The starting design is a nanobody against a cyclophilin-like domain-containing protein from Enterococcus rotai.

Target: MNGIIENKRFHIELTPNSATKKMREHLPLNIRMADLNGNEKYAYLLEHLPTQREQVRRIEKGDVMLFGSNCLVIFYQTFSTNYSYTKIGKIKEVEQLDFMLETDAVNVLLTP

Starting nanobody: QVQLVESGGGLVQAGGTLKLSCAASGSISSLNLMAWYRQAPGKQRELVASIISSGRTLYADSVKGRFTISKDNAENTLYLRMNSLKPEDTAVYYCKAAKKGEDGIPEYWGQGTQVTVSS

Computed backbone of the complex, before any changes:
């Protein structure tokens, strides 16, 4: 899956699961993601996705997760967590994500 | 659930100063983000400044060096001190909070307070 975040191109390696299968049916997806905690951007999807929640314990920079059933999250910092997520994928170009530290919200276009 | 009430808006001459307050009700001890947004007539709502639980702040480029965000955890109040006001700062100013719950990230918004800067 490909992403454009504020005119920067990213390659997203999807985790094979029911959530990503359903999400691919809604591509292209154009969303505005808000900041939380200075480590993640989030947006609510219009539709709920199937969940396969797991306790990941550690978030890594570039992780893409589903929080609950309709909250898409992109992480741009590495940290420990007790929250459970459904895995969506990983951004390959993690070194290109530091600009997210300087913004509140970002525009994201997700494409096949 | 958090309720937010803004105050301190009004009419001020260019170059003037205002201090906005956002009083929070309910539990705010675990809020992950608080922010000020503004919306001028016919424009999209835009970020002015934000502060996270660690105290890190972020400012829109248009207000850097002129505006200061702060919060008082004991009084459950968010502040925006606005110095060197310009007519371009005329907008309704909104307080926002966000809290990560178990299965979502609820957002809370105030009703807004009008700021009008005359030339």
């Amino acid at each position: 899956m490909n992403g454009i975040i504020e005119n920067k191109r990213f390659h997203i390696e999807l985790t094979p699961n029911s959530a990503t299968k359903k999400m691919r049916e809604h591509l292209p997806l154009n969303i505005r993601m808000a900041d939380l905690n200075g480590n993640e951007k989030y947006a609510y999807l219009l539709e709920h996705l199937p969940t396969q929640r797991e306790q990941v314990r550690r978030i890594e920079k570039g992780d893409v997760m589903l929080f609950g059933s309709n909250c898409l999250v992109i992480f741009y910092q590495t940290f420990s967590t007790n929250y459970s997520y459904t895995k969506i994928g990983k951004i390959k170009e993690v070194e290109q994500l530091d600009f997210m530290l300087e913004t509140d919200a970002v525009n994201v276009l997700l494409t096949p | 659930q958090v309720q937010l009430v803004e105050s301190g808006g009004g009419l001020v001459q260019a170059g003037g100063t205002l201090k906005l307050s956002c009083a929070a009700s309910g539990s705010i001890s675990s809020l992950n983000l608080m922010a000020w947004y503004r919306q001028a007539p016919g424009k999209q709502r835009e970020l002015v400044a934000s502060i996270i639980s660690s105290g890190r702040t972020l400012y829109a480029d248009s207000v850097k060096g002129r505006f200061t965000i702060s919060k008082d955890n004991a009084e459950n109040t968010l502040y925006l001190r606005m110095n060197s006001l310009k007519p371009e700062d005329t907008a309704v100013y909104y307080c926002k909070a966000a809290k990560k719950g178990e299965d979502g990230i609820p957002e809370y918004w105030g009703q807004g307070t009008q700021v009008t800067v005359s030339s």

Numbering runs sequentially along each chain, without an antibody numbering scheme. All structures and changes in binding here come from computation rather than experiment.

The nanobody's CDR3 lies across the target's L36, Y42 and F67, with salt bridges from binder K100 to target E40 and from binder D103 to target R53. Binder N32 in CDR1 and I52 in CDR2 meet target N37. Binder L58 rests on target residues 102–104, and the framework's Y37 and L47 reach target D104. Below, edited residues always belong to the nanobody, and the residues they touch to the target.

## Variant 1: R56K, A98V, I105T, P106A

In CDR3, I105 packs against target L36, Y42, F67 and C71, while A98 and P106 only graze the target, as does R56 in CDR2. The variant is predicted to bind far worse and has no reliable pose. Threonine is probably too small and polar for that hydrophobic patch, though the other edits may contribute.

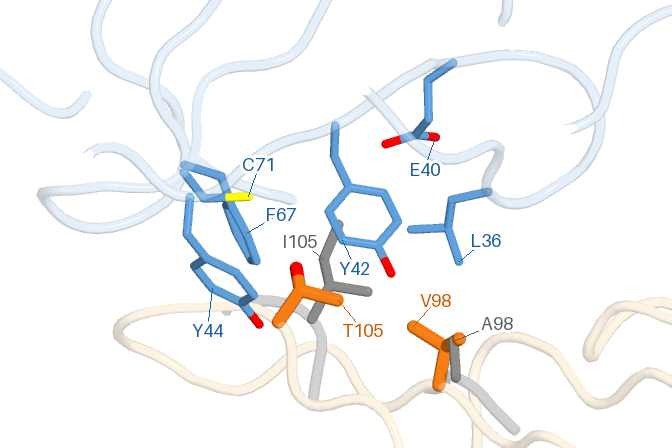
I105T and A98V near target L36, Y42 and F67, with old side chains gray, new ones orange and target residues blue. Only one of the repeated predictions is pictured each time, with dashes for its possible hydrogen bonds; some don't hold up in repeat predictions, and the text doesn't count them.

## Variant 2: N32D, R56S, E107P

N32 hydrogen-bonds to target N37, E107 hydrogen-bonds to and leans on target Y42, and R56 makes only light contact. The predicted effect is strongly negative, leaving the pose uncertain. Aspartate lacks asparagine's donor group, and proline may distort CDR3.

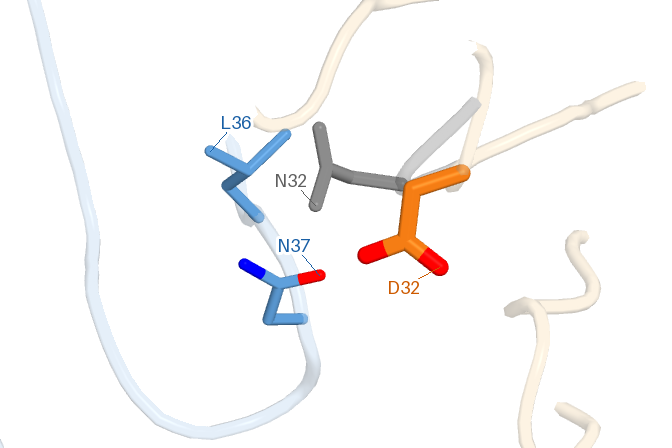
N32D beside target L36 and N37, overlaid on the earlier pose.

## Variant 3: N32Y, I105R, E107W

These edits enlarge N32, at target L36 and N37, I105, on the hydrophobic patch, and E107, on target Y42. The variant scores far below the start and finds no convincing placement. A charge on the patch is a likely cost, and tyrosine may crowd target N37.

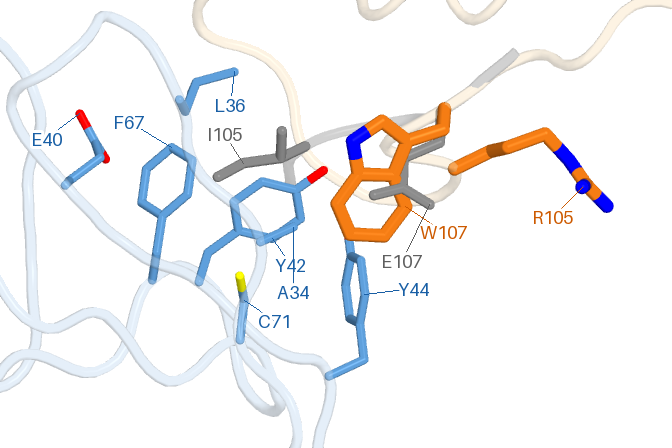
E107W and I105R near target L36, Y42 and F67, overlaid on the earlier pose.

## Variant 4: D103F, G104L

D103 pairs with target R53, and G104 brushes target Y44 and F67. Predicted binding is much worse, with no trustworthy pose. Leucine may need more room than the glycine position offers, although the edits cannot be separated.

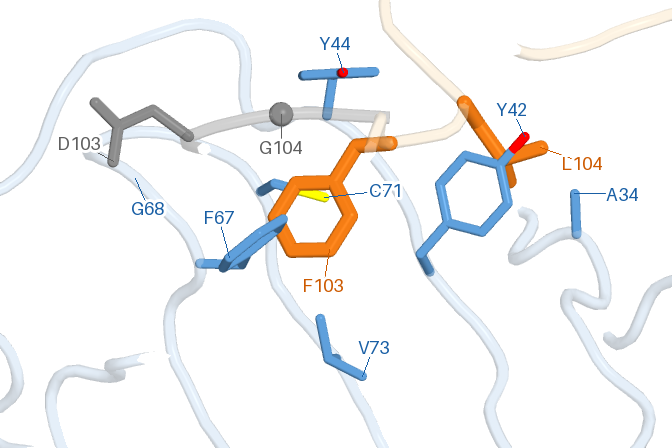
D103F and G104L near target Y44, F67 and G68, overlaid on the earlier pose.

## Variant 5: I52F, S54R, D103E, G104A

In CDR2, I52 touches target N37 and S54 has no stable partner. In CDR3, D103 holds target R53 and G104 skims Y44 and F67. The variant scores above the start and becomes the best design so far, carrying all four edits forward.

F52 spreads across target D35, N37 and G38, a plausible gain from a broad ring. E103 keeps the salt bridge, while R54 and A104 add no firm contact. Binder R56 gains a hydrogen bond to the backbone of target G38 and binder K100 a backbone bond with target Y83, though binder I105 leaves C71.

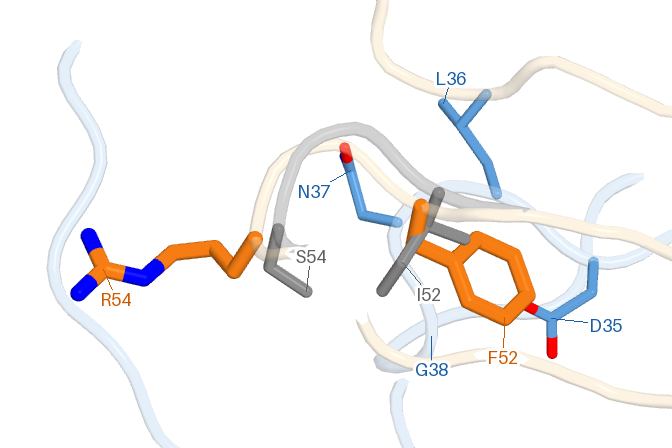
I52F and S54R with target D35, N37 and G38.

## Variant 6: R56N, L58A, E102V

R56 now hydrogen-bonds to the backbone of target G38 and L101, L58 covers target residues 102–104, and binder E102 grazes F67. The predicted effect is large and negative, and the pose becomes unreliable. Shortening both CDR2 side chains probably leaves their partners out of reach.

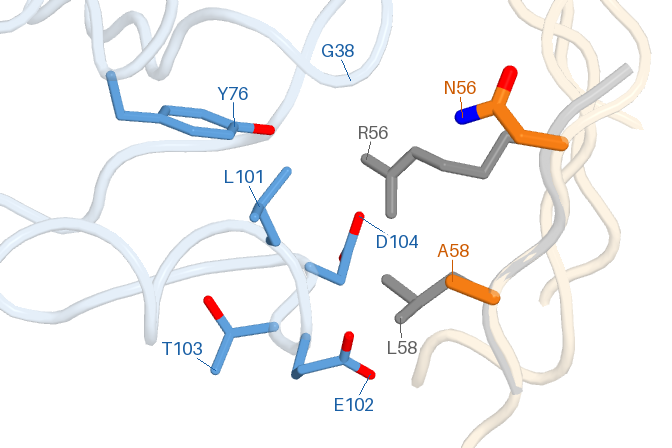
R56N and L58A near target G38 and residues 101–104, overlaid on the earlier pose.

## Variant 7: S53N, K96E

Binder S53 lies lightly against target N37, and K96 against target Y42. The variant is predicted to bind much worse, without a dependable pose. Such faint contacts do not explain the result.

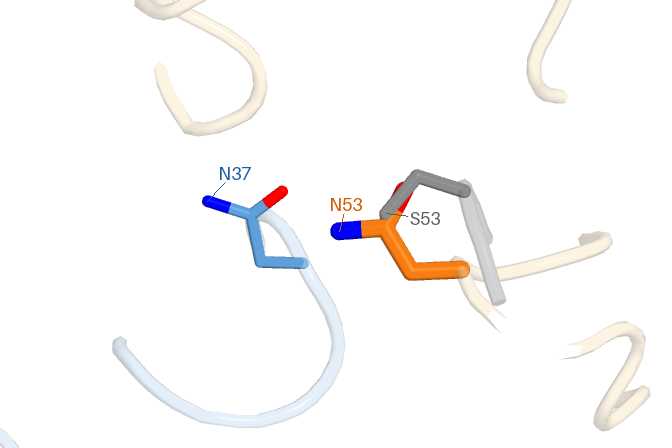
S53N beside target N37, overlaid on the earlier pose.

## Variant 8: G101E, E103L, P106D

Within CDR3, G101 brushes target F67 and Y83, E103 forms the salt bridge to target R53, and P106 has no steady contact. This variant is predicted to bind better, and all three edits enter the best design so far.

L103 packs against target R53 and G68, while E101 and D106 add no firm contact. The salt bridge is thus dispensable here, perhaps because arginine's long stem also offers a packing surface.

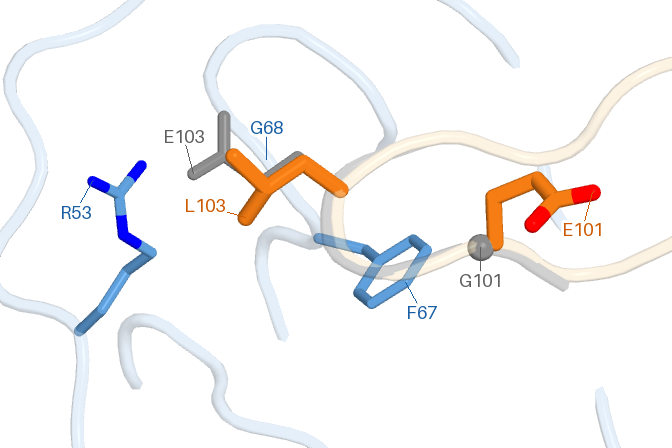
E103L and G101E with target R53, F67 and G68.

## Variant 9: F52T, A104P

F52 covers target D35, N37 and G38, and A104 just reaches Y44 and F67. The pair scores far below the best design so far and yields no credible pose. Threonine probably cannot cover what the ring does, and proline may bend CDR3 unfavorably.

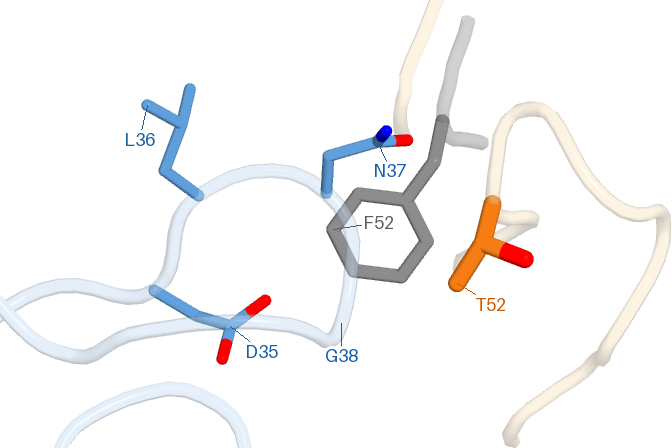
F52T beside target residues D35 to G38.

## Variant 10: S50D, K100D, E101W, A104Y

K100 packs on target L36, F67 and Y83, pairs with E40 and hydrogen-bonds to Y83 and Y85. S50 grazes target D104, and E101 and A104 graze F67. The predicted effect is strongly negative, with the pose in doubt. Both new aspartates would face acidic target residues, so repulsion is plausible, as is crowding by the new rings.

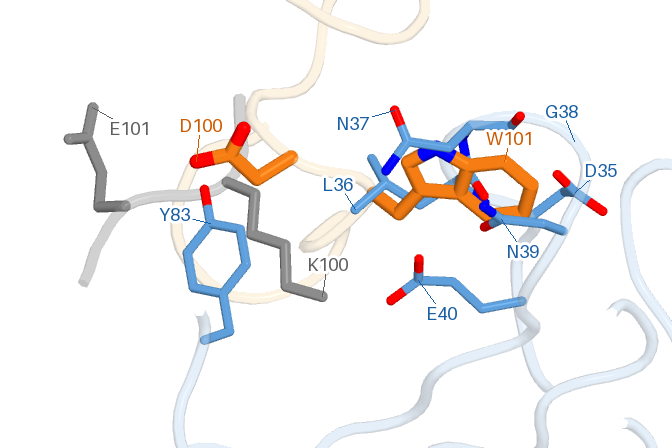
K100D and E101W near target L36, E40 and Y83, overlaid on the earlier pose.

## Variant 11: K100I, E101Y, A104E

K100 again is the well-connected residue, while E101 and A104 sit loosely by target F67. The variant is predicted to bind far worse.

I100 still packs on target L36, F67 and Y83, but the salt bridge and hydrogen bonds vanish. Y101 finds no steady partner, E104 stays peripheral, and binder E107 stops packing on Y42. This suggests that position 100 needs lysine's charged tip as well as its nonpolar stem.

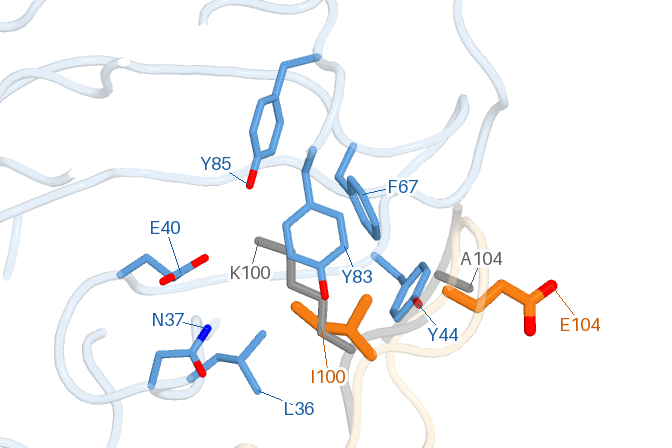
K100I and A104E with target L36, E40, F67, Y83 and Y85.

## Variant 12: N32S, L58F, L103F

N32 bonds to target N37, L58 rests on target residues 102–104, and L103 on R53 and G68. The result scores below the best design so far. S32 keeps L36 but loses N37, F103 loses G68, and F58 reaches nothing new. The missing hydrogen bond may account for part of the drop.

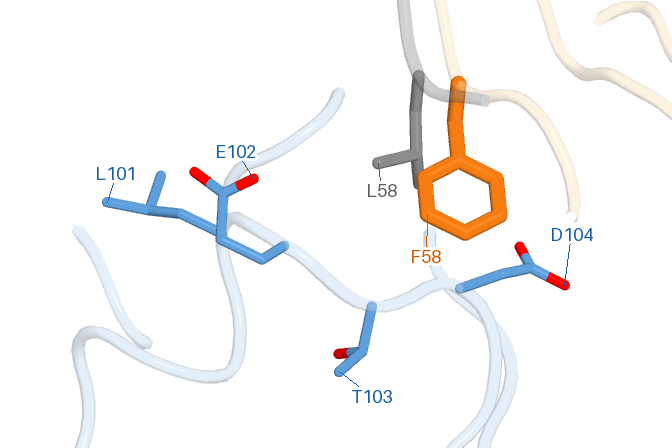
L58F against target residues 101–104.

## Variant 13: L103F, I105S

L103 lies on target R53 and G68, and I105 on L36, Y42 and F67. Predicted binding is far worse, and no pose is convincing. Since L103F also appears in the milder loss of variant 12, suspicion falls on serine, which would leave the hydrophobic patch uncovered.

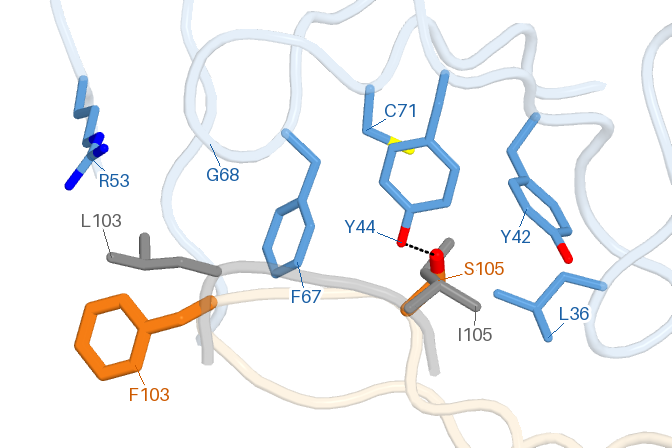
I105S and L103F with target L36, Y42, R53 and F67.

## Variant 14: R56K, L58A, K96P

R56 bonds to the backbone of target G38, L58 covers target residues 102–104, and K96 skims A34 and Y42. The variant scores far below the best design so far, with no secure placement. It likely weakens CDR2's hold, and proline may disturb the strand entering CDR3.

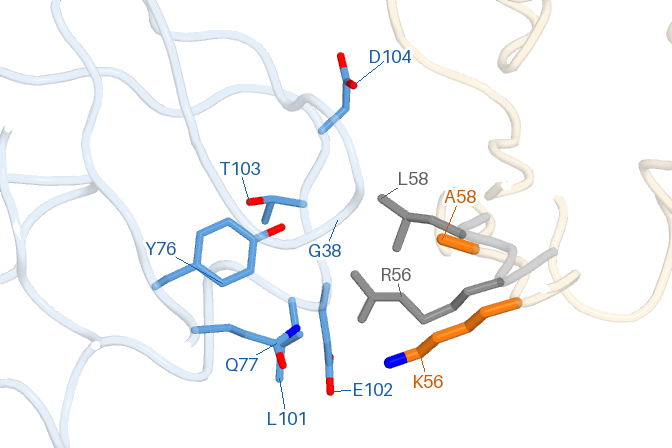
R56K and L58A near target G38 and residues 101–104, overlaid on the earlier pose.

## Variant 15: F52T, E101G, E102S, D106G

F52 spans target D35, N37 and G38. Binder E101 and E102 brush F67 and Y83, and D106 has no regular partner. The predicted effect is large and negative. T52 retains only N37, and binder L103 slips off R53 and G68. Losing the ring probably matters, and the added glycines may loosen CDR3.

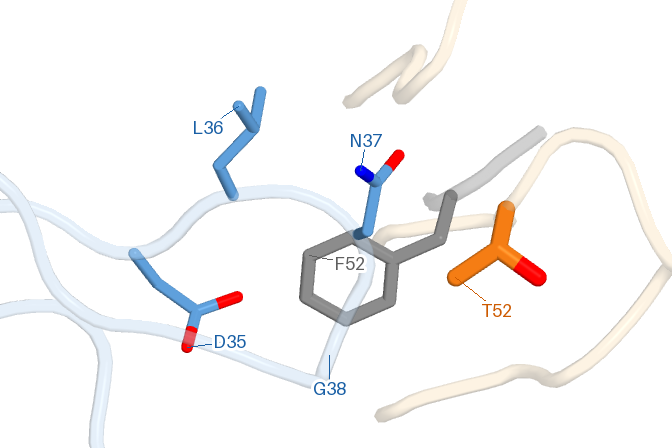
F52T with target D35, L36, N37 and G38.

## Variant 16: N32T, E102V, E107M

N32 bonds to target N37, binder E102 grazes F67 and Y83, and E107 bonds to and packs on Y42. The variant is predicted to bind worse. T32 and M107 only skim N37 and Y42, and V102 stays peripheral. Other contacts shift both ways, including a new bond from binder S53 to N37, but apparently do not compensate.

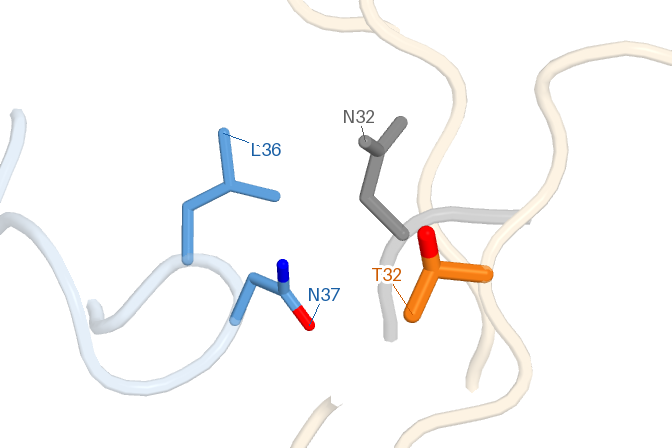
N32T beside target L36 and N37.

## Variant 17: E102S, L103N, A104T

L103 packs on target R53 and G68, while its neighbors E102 and A104 touch F67 lightly. Predicted binding is essentially unchanged, and the edits are not kept. All three new residues make only light contact, suggesting that this stretch tolerates small polar side chains.

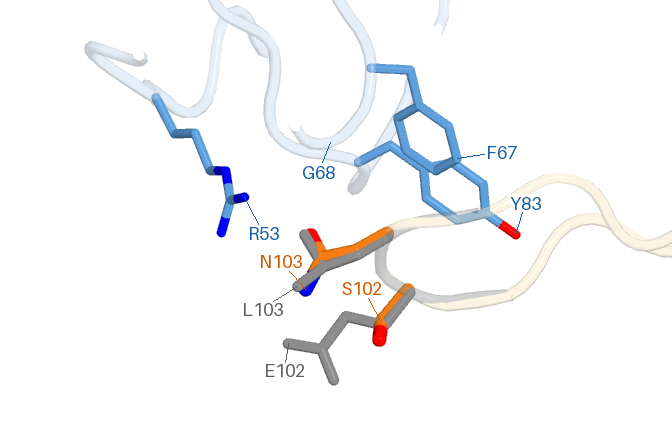
L103N and E102S with target R53, F67, G68 and Y83.

## Variant 18: L103Q, E107F

L103 rests on target R53 and G68, and E107 bonds to and packs on target Y42. The predicted effect is positive, and both edits join the best design so far.

Q103 both packs on R53 and hydrogen-bonds to it. F107 gives up the hydrogen bond but keeps the packing on Y42, a natural partner for an aromatic ring. Binder R56 gains a bond to target Y76, while binder Y37 loses its bond to target D104. Either edit could supply the gain.

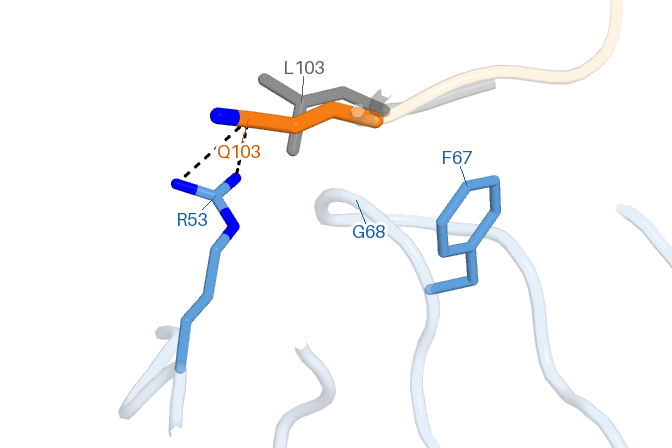
L103Q with target R53, F67 and G68.

## Variant 19: R56K, L58Y, Q103R, A104L

R56 now pairs with target D35 and bonds to Y76 and the backbone of G38 and L101. L58 packs on target E102 and D104, Q103 holds R53, and A104 grazes Y44 and F67. The variant scores far below the best design so far.

K56 keeps only the L101 bond, and R103 brings a positive charge close to target R53. Both probably cost more than Y58 gains by reaching target T103, and L104 adds no firm contact.

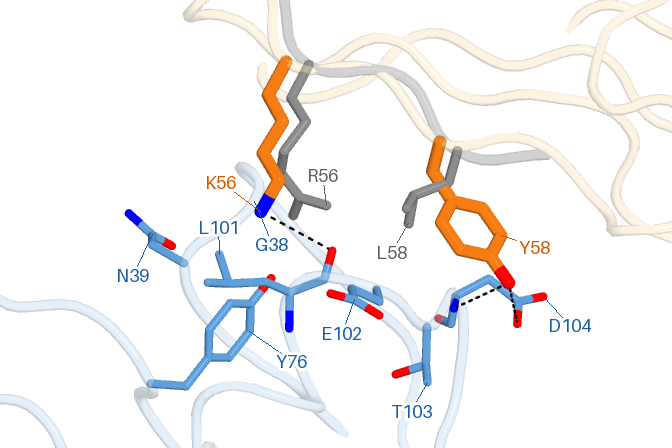
R56K and L58Y with target G38, Y76 and residues 101–104.

## The resulting design

Variant 18 is the best overall, carrying I52F, S54R, G101E, D103Q, G104A, P106D and E107F. It is predicted to bind far better than the start, with moderate confidence in the modelled interface. Here binder R54 also engages target N37, N39 and Q77, and binder S53 bonds to N37.

Final nanobody: QVQLVESGGGLVQAGGTLKLSCAASGSISSLNLMAWYRQAPGKQRELVASIFSRGRTLYADSVKGRFTISKDNAENTLYLRMNSLKPEDTAVYYCKAAKKEEQAIDFYWGQGTQVTVSS

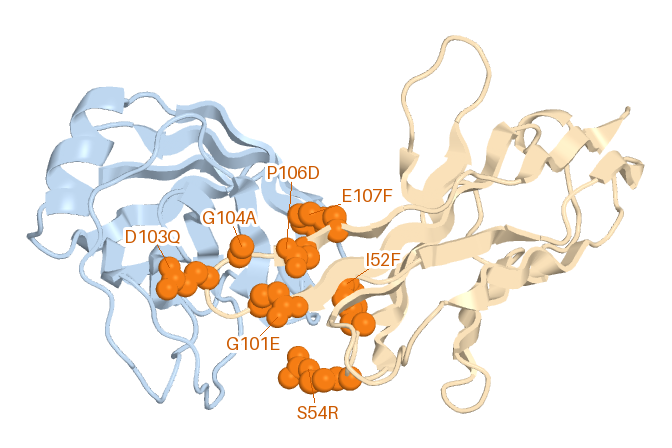
The final complex, with the target pale blue, the nanobody pale orange and side chains that differ from the start as orange spheres.

## What this target wants

Because edits come in groups, preferences at single positions are inferences. In CDR3, the predictions favor hydrophobic I105 on target L36, Y42 and F67, and K100, whose stem packs nearby while its tip reaches target E40. They also favor glutamine at binder position 103, facing target R53, together with phenylalanine at 107 on target Y42, although 103 accepts several chemistries.

Around target residues 35–39, they favor hydrogen bonding from binder N32, the broad ring of F52 and the multiple donors of R56, which lysine does not reproduce. Binder L58 supplies packing on target E102 and D104.

The predictions argue against polar or charged residues at binder position 105, losing the positive charge at 100, a positive charge at 103, bulk or proline at 104, and shorter side chains at 52, 56 and 58.